# Designing a minibinder for a SUKH superfamily protein

The target is a SUKH superfamily protein from Actinomycetes: MRDIDALLTEIDEDEGLEPAATAADIDVLTPRFREVFGIDLPETIRNIWLRSDGVWVNGVHLYGTRDFEEGEQGRSVDTLGILESNERLLEGGHTIDSPLRFIGDVDDQLLAYDTSDNRWKLVDRTDWEPDDEEEDSHATCEELIRDVLESRV

The starting minibinder: RERYERPRGYGFAGQDISQEEIELPNGITIYIFIFIQRVRPKDPSDPEEIDIYILIIIEKNGKIIKIPIKIVIYIPPQ

Predicted structure:
């Protein structure tokens, strides 16, 4: 299994990455990230943003520092911001007290951090439940992202 | 459950989220969540795609039933 840096390099070679975030942009957002997610920004996500502020590849969507539109700063595709996405997703009715916090999506699933057990999960976009509690649950952010990207790059 | 895998060569093009709560007699409450996602092909000769995800929650006396619905619509190219 390739590490995420190798996967990003392959994406860049095949179709290009989006413009990188600056450390300053990331630092501005990290206090609010901690407030929303209850943890510090994972180094995995920070390192992805320093190479590509938002990622879209073959149905995998990793959120960036903010909402971006295609063409903005030379961007090849729209991508969503991590905080804006959580605001939109968590605003919905019966999911208001959900322990899930989202970092991306892939097809009809979401990539989530579960604040109730501190695990990183792949869940159904509609009902927010994993298909398989063992296979779709990971100990680290890196493991979840790598698992999702490996078959798509 | 069956998974939808998005065709290659599609980019994100927008989303809309809506919700509604309906209270019925006998203490039944229905919540409807609709998520609509648009994806656009890089090749303009390919159809546009609209993904529609609907979650219906029926609640009575603290008991719930969840009904997820997934619809994918292809719109012919111009």
């Amino acid at each position: 299994m390739r590490d995420i840096d190798a996967l990003l390099t392959e994406i860049d070679e095949d179709e290009g990455l989006e413009p990188a975030a600056t450390a300053a942009d990331i630092d501005v957002l990290t206090p609010r990230f901690r407030e929303v997610f209850g943890i510090d920004l994972p180094e995995t996500i920070r390192n992805i943003w320093l190479r590509s502020d938002g990622v879209w590849v073959n149905g995998v969507h990793l959120y960036g520092t903010r909402d971006f539109e295609e063409g903005e700063q030379g961007r090849s595709v729209d991508t969503l911001g991590i905080l804006e996405s959580n605001e939109r997703l968590l605003e919905g009715g019966h999911t208001i007290d959900s322990p899930l916090r989202f970092i991306g999506d892939v097809d009809d699933q979401l990539l989530a951090y579960d604040t109730s057990d501190n695990r990183w999960k792949l869940v159904d976009r509609t009902d927010w439940e994993p298909d398989d509690e063992e296979e779709d649950s990971h100990a680290t952010c890196e493991e979840l992202i790598r698992d999702v990207l490996e078959s798509r790059v | 459950r069956e998974r939808y895998e998005r065709p290659r060569g599609y980019g994100f093009a927008g989303q809309d989220i809506s919700q509604e709560e309906i209270e019925l007699p006998n203490g039944i409450t229905i919540y409807i969540f609709i998520f609509i996602q648009r994806v656009r092909p890089k090749d303009p000769s390919d159809p546009e795609e609209i993904d529609i995800y609907i979650l219906i929650i029926i609640e009575k006396n603290g008991k719930i039933i969840k009904i997820p619905i997934k619809i994918v619509i292809y719109i012919p190219p111009q």

All structures and binding effects here are computed predictions, not measurements.

## 1. Position 10

Does swapping the binder's tyrosine 10 to glutamate improve or worsen binding? It is predicted to worsen it, so the starting sequence remains the working design.

Tyr10, in the binder's first strand, makes a backbone hydrogen bond to the target's Trp56. With glutamate, the binder cannot be placed reliably. An acid may be unwelcome on such an acidic target, though the contacts do not establish that.

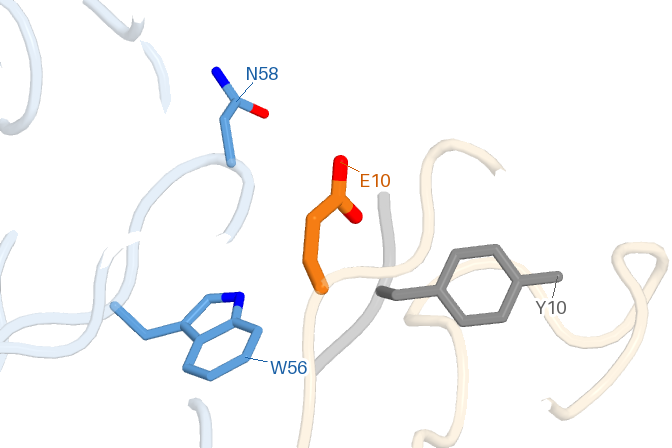
Tyrosine 10 to glutamate, overlaid on the earlier pose near target Trp56 and Asn58, with the old side chain gray, the new one orange and target residues blue. These views use one predicted model apiece and draw its polar contacts as dashes; the text follows the consensus of the predictions, so the two can differ.

## 2. Positions 5 and 10

Is binding raised by changing glutamate 5 to phenylalanine and tyrosine 10 to asparagine? No, predicted binding falls sharply.

The binder's Glu5, in the opening loop, rests against target Arg152, while Tyr10 holds target Trp56. No dependable pose emerges for the variant, and either swap could be responsible.

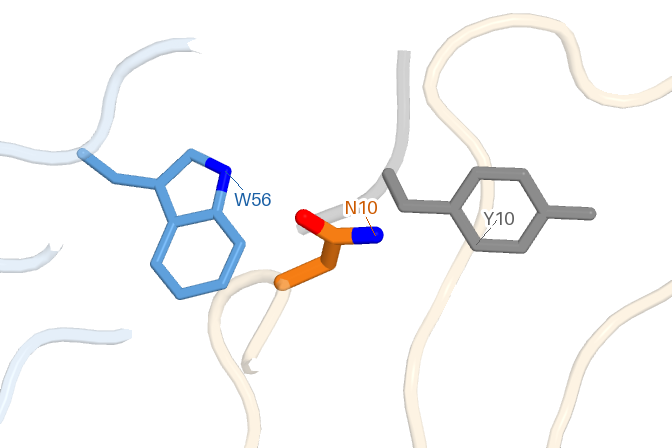
Tyrosine 10 to asparagine, overlaid on the earlier pose beside target Trp56.

## 3. Positions 5 and 19

Do glutamate 5 to arginine and glutamine 19 to histidine bring stronger binding? Yes, the prediction is stronger, and both swaps enter the working design.

The binder's Arg5 still lies against target Arg152, now with like charges close together. In the first strand, His19 gives up the contact Gln19 had with target Gly92. These contacts do not explain the gain, although replacing an acid with a base may suit the target's overall negative charge.

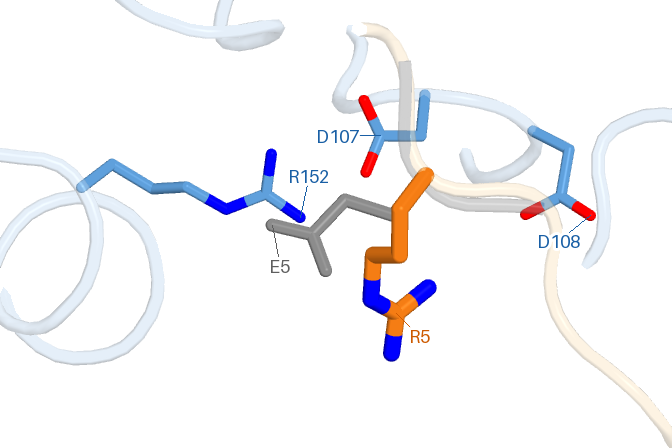
Glutamate 5 to arginine, with target Asp107, Asp108 and Arg152.

## 4. Positions 2 and 15

Do glutamate 2 to lysine and glutamine 15 to serine raise, lower or preserve binding? They lower it in the model.

The binder's Glu2 only grazes target Asp108, while Gln15, in the first strand, leans on target Leu80. The variant's placement is uncertain. Serine may be too short to reach the leucine, but its effect cannot be separated from the lysine's.

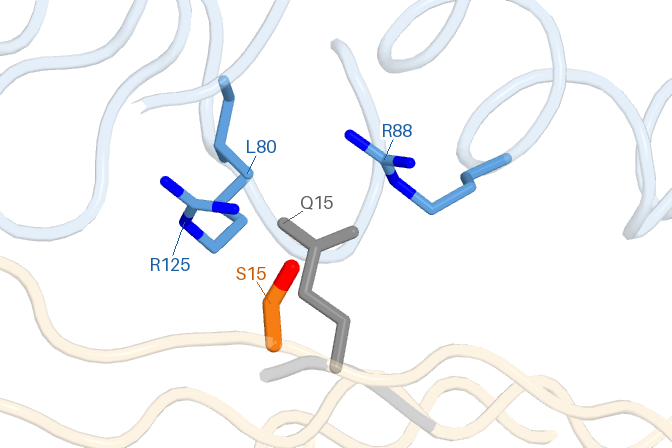
Glutamine 15 to serine, with target Leu80, Arg88 and Arg125.

## 5. Position 37

Is binding better or worse with glutamine 37 changed to aspartate? Worse, by prediction.

Gln37 sits in the binder's second strand, just brushing target Arg125. Aspartate could in principle pair with that arginine, but in this sequence the model finds no convincing complex, leaving the loss unexplained.

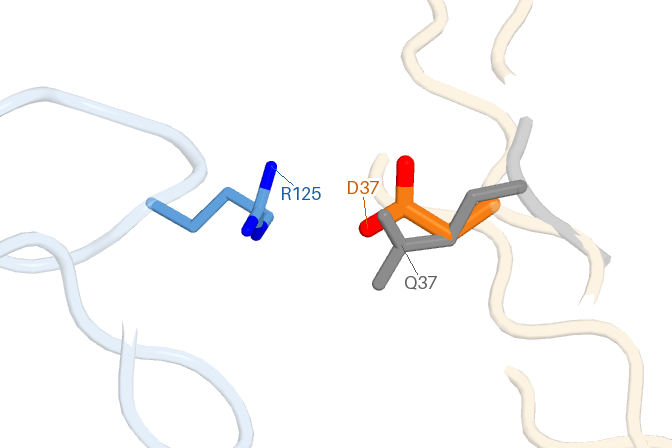
Glutamine 37 to aspartate, overlaid on the earlier pose near target Arg125.

## 6. Positions 1 and 42

Do arginine 1 to histidine and lysine 42 to asparagine raise binding? They don't; computed binding drops.

The binder's Arg1 forms salt bridges with target Asp124, Asp127 and Asp131, whereas histidine makes no lasting contact. At loop position 42, a salt bridge to target Glu15 becomes a hydrogen bond. Backbone bonds from binder Tyr4 and Tyr10 also disappear. Removing positive charge beside target acids is a plausible cause.

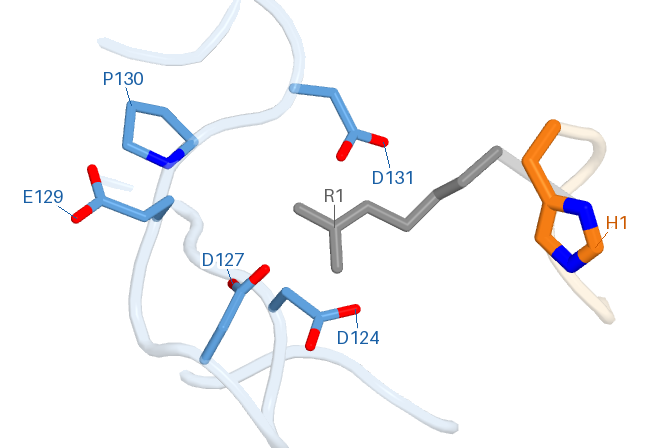
Arginine 1 to histidine, with target residues including Asp124, Asp127 and Asp131.

## 7. Positions 5 and 12

Does changing arginine 5 to tryptophan and phenylalanine 12 to asparagine strengthen binding? No, modelled binding weakens greatly.

Phe12, in the binder's first strand, nestles against target Trp56, His61 and Leu80. Small, polar asparagine is probably a poor substitute on that largely hydrophobic patch. However, binder Arg5 is also removed from beside target Arg152, and there is no trustworthy pose to show which matters more.

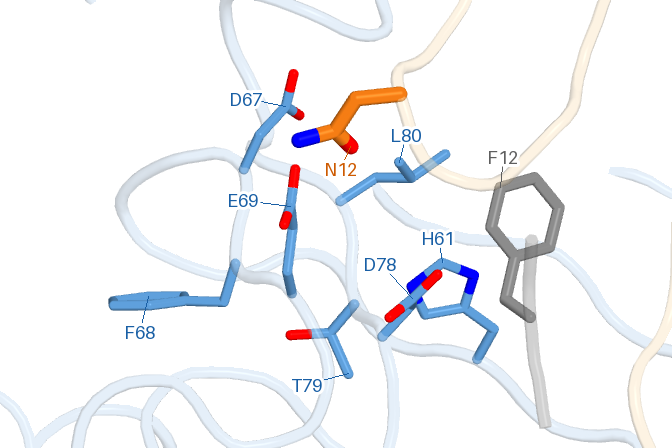
Phenylalanine 12 to asparagine, overlaid on the earlier pose near target residues including His61, Asp78 and Leu80.

## 8. Positions 17 and 42

Is binding raised, lowered or preserved by isoleucine 17 to histidine and lysine 42 to leucine? The prediction is that it is lowered.

Ile17, in the binder's first strand, touches target Arg88 and Gly92, but histidine keeps only Arg88. Uncharged Leu42 cannot replace the lysine's salt bridge to target Glu15. Both swaps shed contacts, so both may contribute.

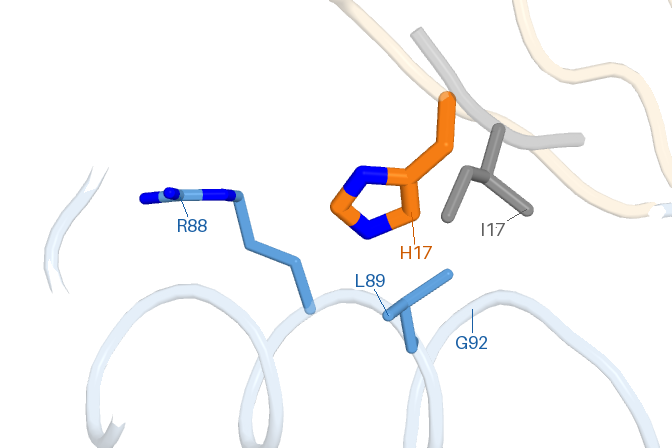
Isoleucine 17 to histidine, with target Arg88, Leu89 and Gly92.

## 9. Positions 5 and 10

Do arginine 5 to serine and tyrosine 10 to tryptophan improve or worsen binding? They worsen it considerably in the prediction.

The binder's Arg5 and Tyr10 meet target Arg152 and Trp56, respectively, and the variant has no well-defined position on the target. Keeping an aromatic ring at position 10 is not enough here, at least when position 5 loses its charge and length.

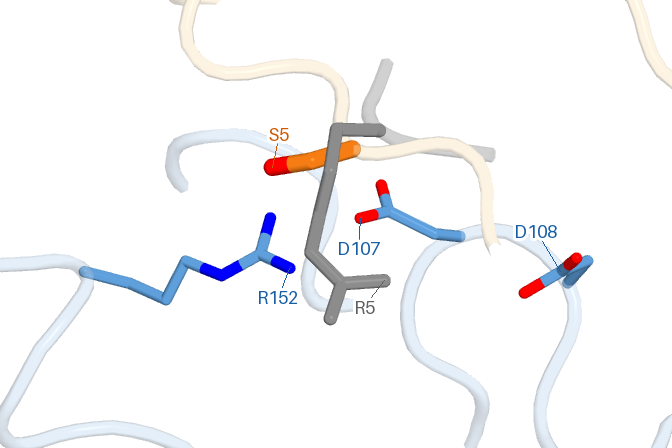
Arginine 5 to serine, with target Asp107, Asp108 and Arg152.

## 10. Positions 3 and 35

Does binding rise with arginine 3 to glutamine and phenylalanine 35 to glutamine? No, it is expected to fall.

In the binder's opening loop, Arg3 makes salt bridges to target Asp108, Asp124 and Asp131. Glutamine manages only a hydrogen bond to Asp131. In the second strand, Gln35 keeps the phenylalanine's contact with target Arg125 and adds a hydrogen bond, and binder Gln37 settles against that arginine too. The lost charge pairing probably outweighs these additions.

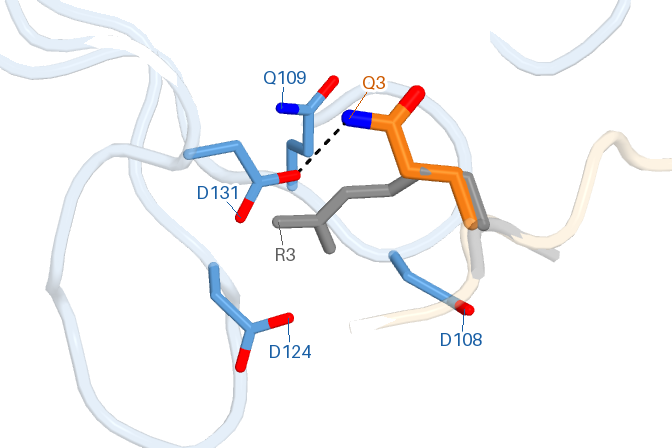
Arginine 3 to glutamine, with target Asp108, Gln109, Asp124 and Asp131.

## 11. Positions 1 and 3

Do arginine 1 to lysine and arginine 3 to lysine give stronger binding? No, predicted binding weakens.

Both binder arginines engage the target's acidic cluster around Asp124 and Asp131. Lysines preserve the charge, yet the complex becomes uncertain. Arginine's broad guanidinium group can bridge several carboxylates, which may matter at one or both positions.

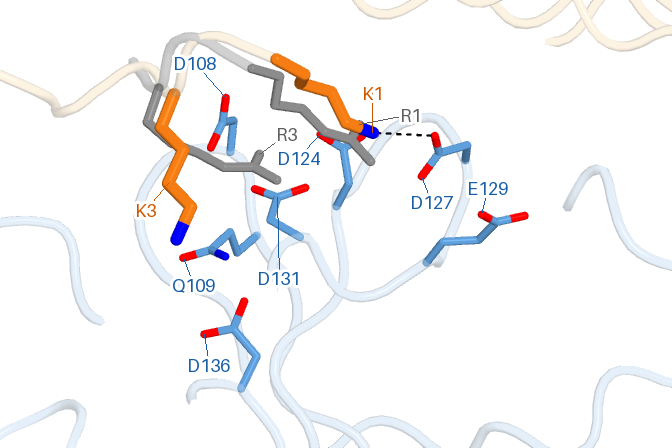
Arginines 1 and 3 to lysine, with target residues including Asp108, Asp124, Asp127 and Asp131.

## 12. Position 10

Does tyrosine 10 to isoleucine raise, lower or preserve binding? It lowers computed binding by a wide margin.

Isoleucine generally suits strands and could make the same backbone bond to target Trp56, yet no reliable pose results. The tyrosine side chain seems to matter in a way that this backbone contact does not reveal.

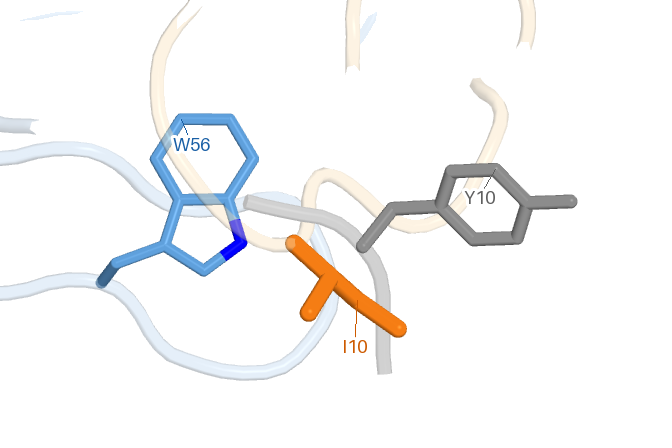
Tyrosine 10 to isoleucine, overlaid on the earlier pose beside target Trp56.

## 13. Position 37

Does glutamine 37 to isoleucine help or hurt binding? Neither; it looks neutral in the model, and the working design keeps glutamine.

The binder's Ile37 sits more fully against target Arg125 than glutamine does, but that extra contact brings no clear predicted benefit.

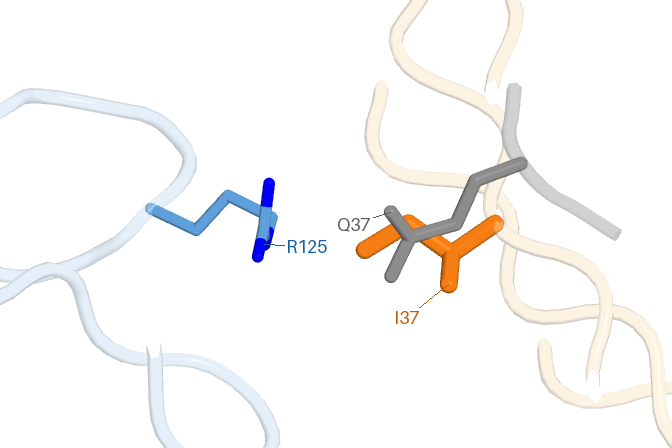
Glutamine 37 to isoleucine, with target Arg125.

## 14. Position 35

Does phenylalanine 35 to valine raise binding? It does, with a large predicted gain, and Val35 joins the working design.

The binder's Phe35 presses against target Arg125, which valine scarcely reaches. The gains appear elsewhere. Binder His19 now hydrogen-bonds to the backbone of target Arg88 and touches Glu91, while binder Phe33 trades target Gly93 for Trp128. Removing the bulky ring may let the binder's sheet settle into a better fit.

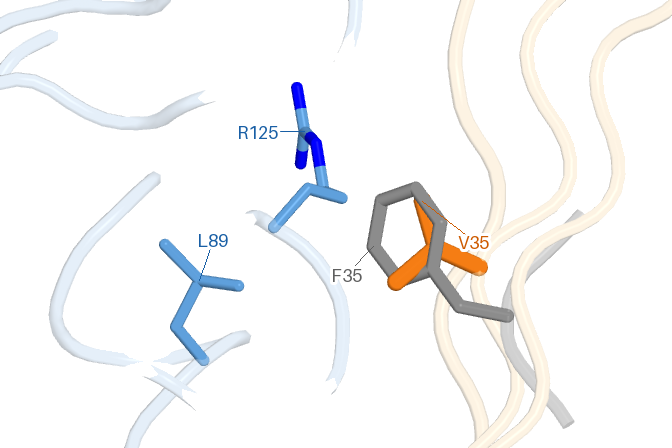
Phenylalanine 35 to valine, with target Leu89 and Arg125.

## 15. Positions 31 and 55

Do tyrosine 31 to isoleucine and leucine 55 to lysine yield stronger binding? No, the prediction is much weaker.

Tyr31, in the binder's second strand, lies against target Gly93. Leu55, in the third, contacts target His94, Thr126 and Asp127. The variant cannot be positioned with confidence. Losing the ring or putting a charge into this snug region could each disturb the fit.

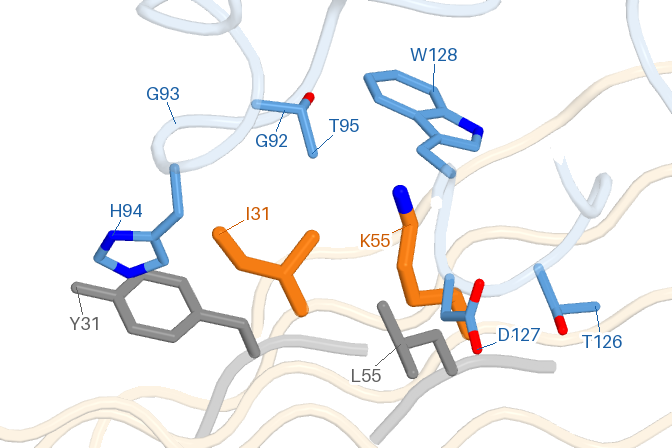
Tyrosine 31 to isoleucine and leucine 55 to lysine, with target residues including Gly93, His94, Thr126 and Asp127.

## 16. Positions 3 and 68

Do arginine 3 to tyrosine and proline 68 to arginine raise, lower or preserve binding? They lower modelled binding steeply.

Tyrosine cannot reproduce the binder's Arg3 salt bridges to target Asp108, Asp124 and Asp131. Pro68, in the fourth strand, only skims target Thr126, though replacing it could affect the fold. No credible pose emerges, and the lost arginine is the likelier suspect.

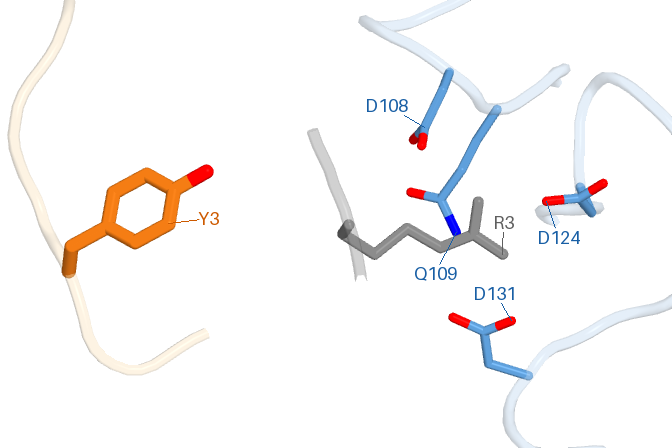
Arginine 3 to tyrosine, overlaid on the earlier pose with target Asp108, Gln109, Asp124 and Asp131.

## 17. Positions 11 and 19

Do glycine 11 to arginine and histidine 19 to tyrosine improve or worsen binding? They are predicted to worsen it.

In the binder's first strand, Arg11 rests on target Val77, which glycine hardly reaches. But Tyr19 loses the histidine's hydrogen bonds to the backbone of target Arg88 and Gly92, keeping only contact with Gly92. Other contacts shift, and binder Arg40 loses its salt bridge to target Glu70. The larger ring may fit poorly where histidine bonds.

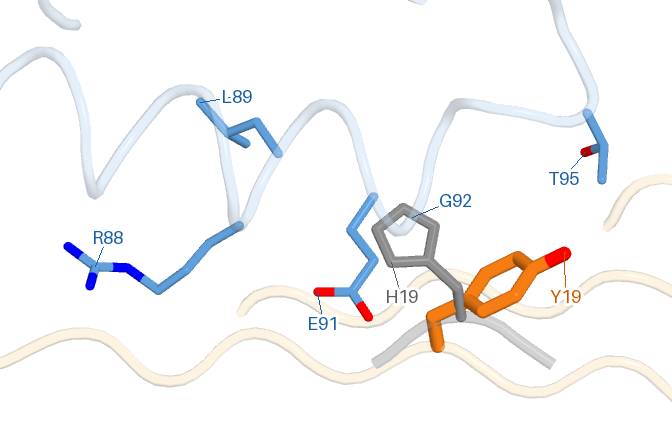
Histidine 19 to tyrosine, with target Arg88, Leu89, Glu91, Gly92 and Thr95.

## 18. Positions 11 and 37

Is binding raised by glycine 11 to arginine and glutamine 37 to aspartate? It is, by prediction, and the working design takes both.

The binder's Arg11 again meets target Val77. Asp37 turns a hydrogen bond with target Arg125 into a salt bridge, despite lying near the like-charged target Asp105. Binder Arg6 switches its salt bridge from target Asp107 to Asp105, perhaps easing that repulsion.

Aspartate alone fares worse in trial 5, so its value seems to depend on context, possibly Val35 or Arg11. The result also casts suspicion on Tyr19 in trial 17, though Arg11 is never tested alone.

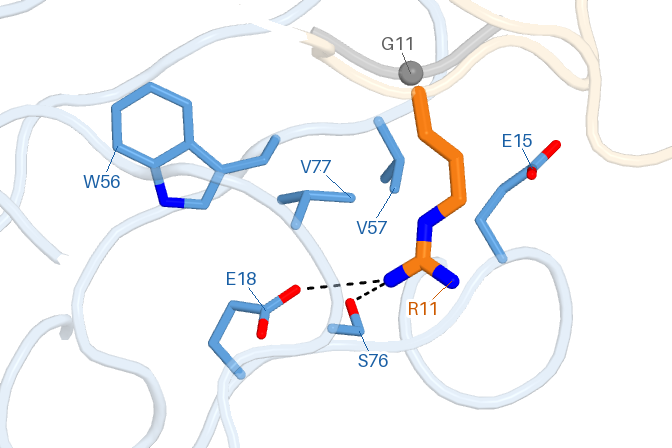
Glycine 11 to arginine, with target residues including Glu15, Trp56 and Val77.

## 19. Position 10

Does tyrosine 10 to phenylalanine bring stronger binding than the working design's? No, computed binding is far weaker.

The binder's Tyr10 now pairs backbone to backbone with target Asn58, which Phe10 barely reaches. Binder Tyr4, Arg6 and Tyr31 also lose interactions, with target Asp108, Asp105 and Gly93 respectively. Only a hydroxyl is removed, so that group may help hold the strand in place, though the contacts do not show how.

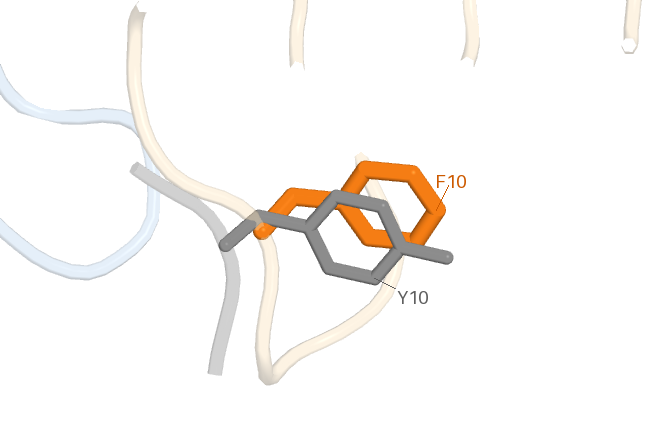
Tyrosine 10 to phenylalanine, with no target residue near enough to be drawn.

## What the predictions favor

The best design comes from trial 18 and carries Arg5, Arg11, His19, Val35 and Asp37. It has a confidently modelled interface and far better predicted binding than the start.

Its sequence: RERYRRPRGYRFAGQDISHEEIELPNGITIYIFIVIDRVRPKDPSDPEEIDIYILIIIEKNGKIIKIPIKIVIYIPPQ

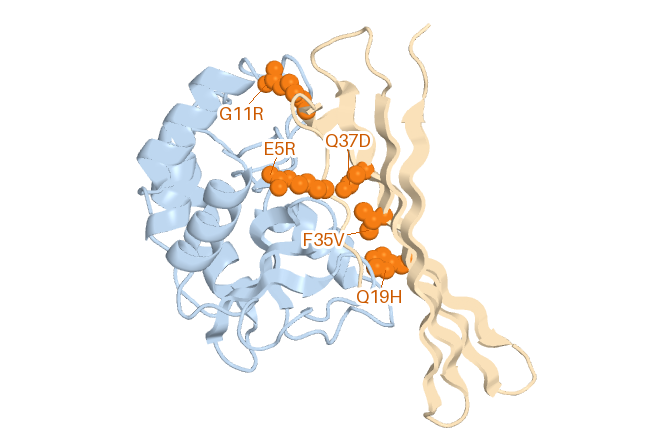
The final complex, with the target pale blue, the binder pale orange and side chains that differ from the start as orange spheres.

The predictions favor an arginine-rich opening loop on the binder, especially Arg3 facing target Asp108, Asp124 and Asp131. Binder Arg40, Lys42 and Lys70 meet further acids. Variants that replace Arg1, Arg3, Arg5 or Lys42 all fare worse, though always with paired swaps, and Arg1 makes no steady contact in the final model.

The binder's first strand pairs with the target's backbone at Trp56 and Asn58. Here the models favor tyrosine at position 10, where every replacement is unfavorable, a hydrophobic ring at 12 and a compact hydrogen-bonding histidine at 19. Binder Ile17, Tyr31, Phe33, Tyr53 and Leu55 supply close packing around target Leu89, His94 and Thr126.

Near target Arg125, the predictions favor a small valine at binder position 35 and, in the final context, aspartate at 37 together with arginine at 11. They argue against bulk at 35, against stripping positive charge from beside the target's acids, and against assuming that a similar side chain can stand in for Tyr10.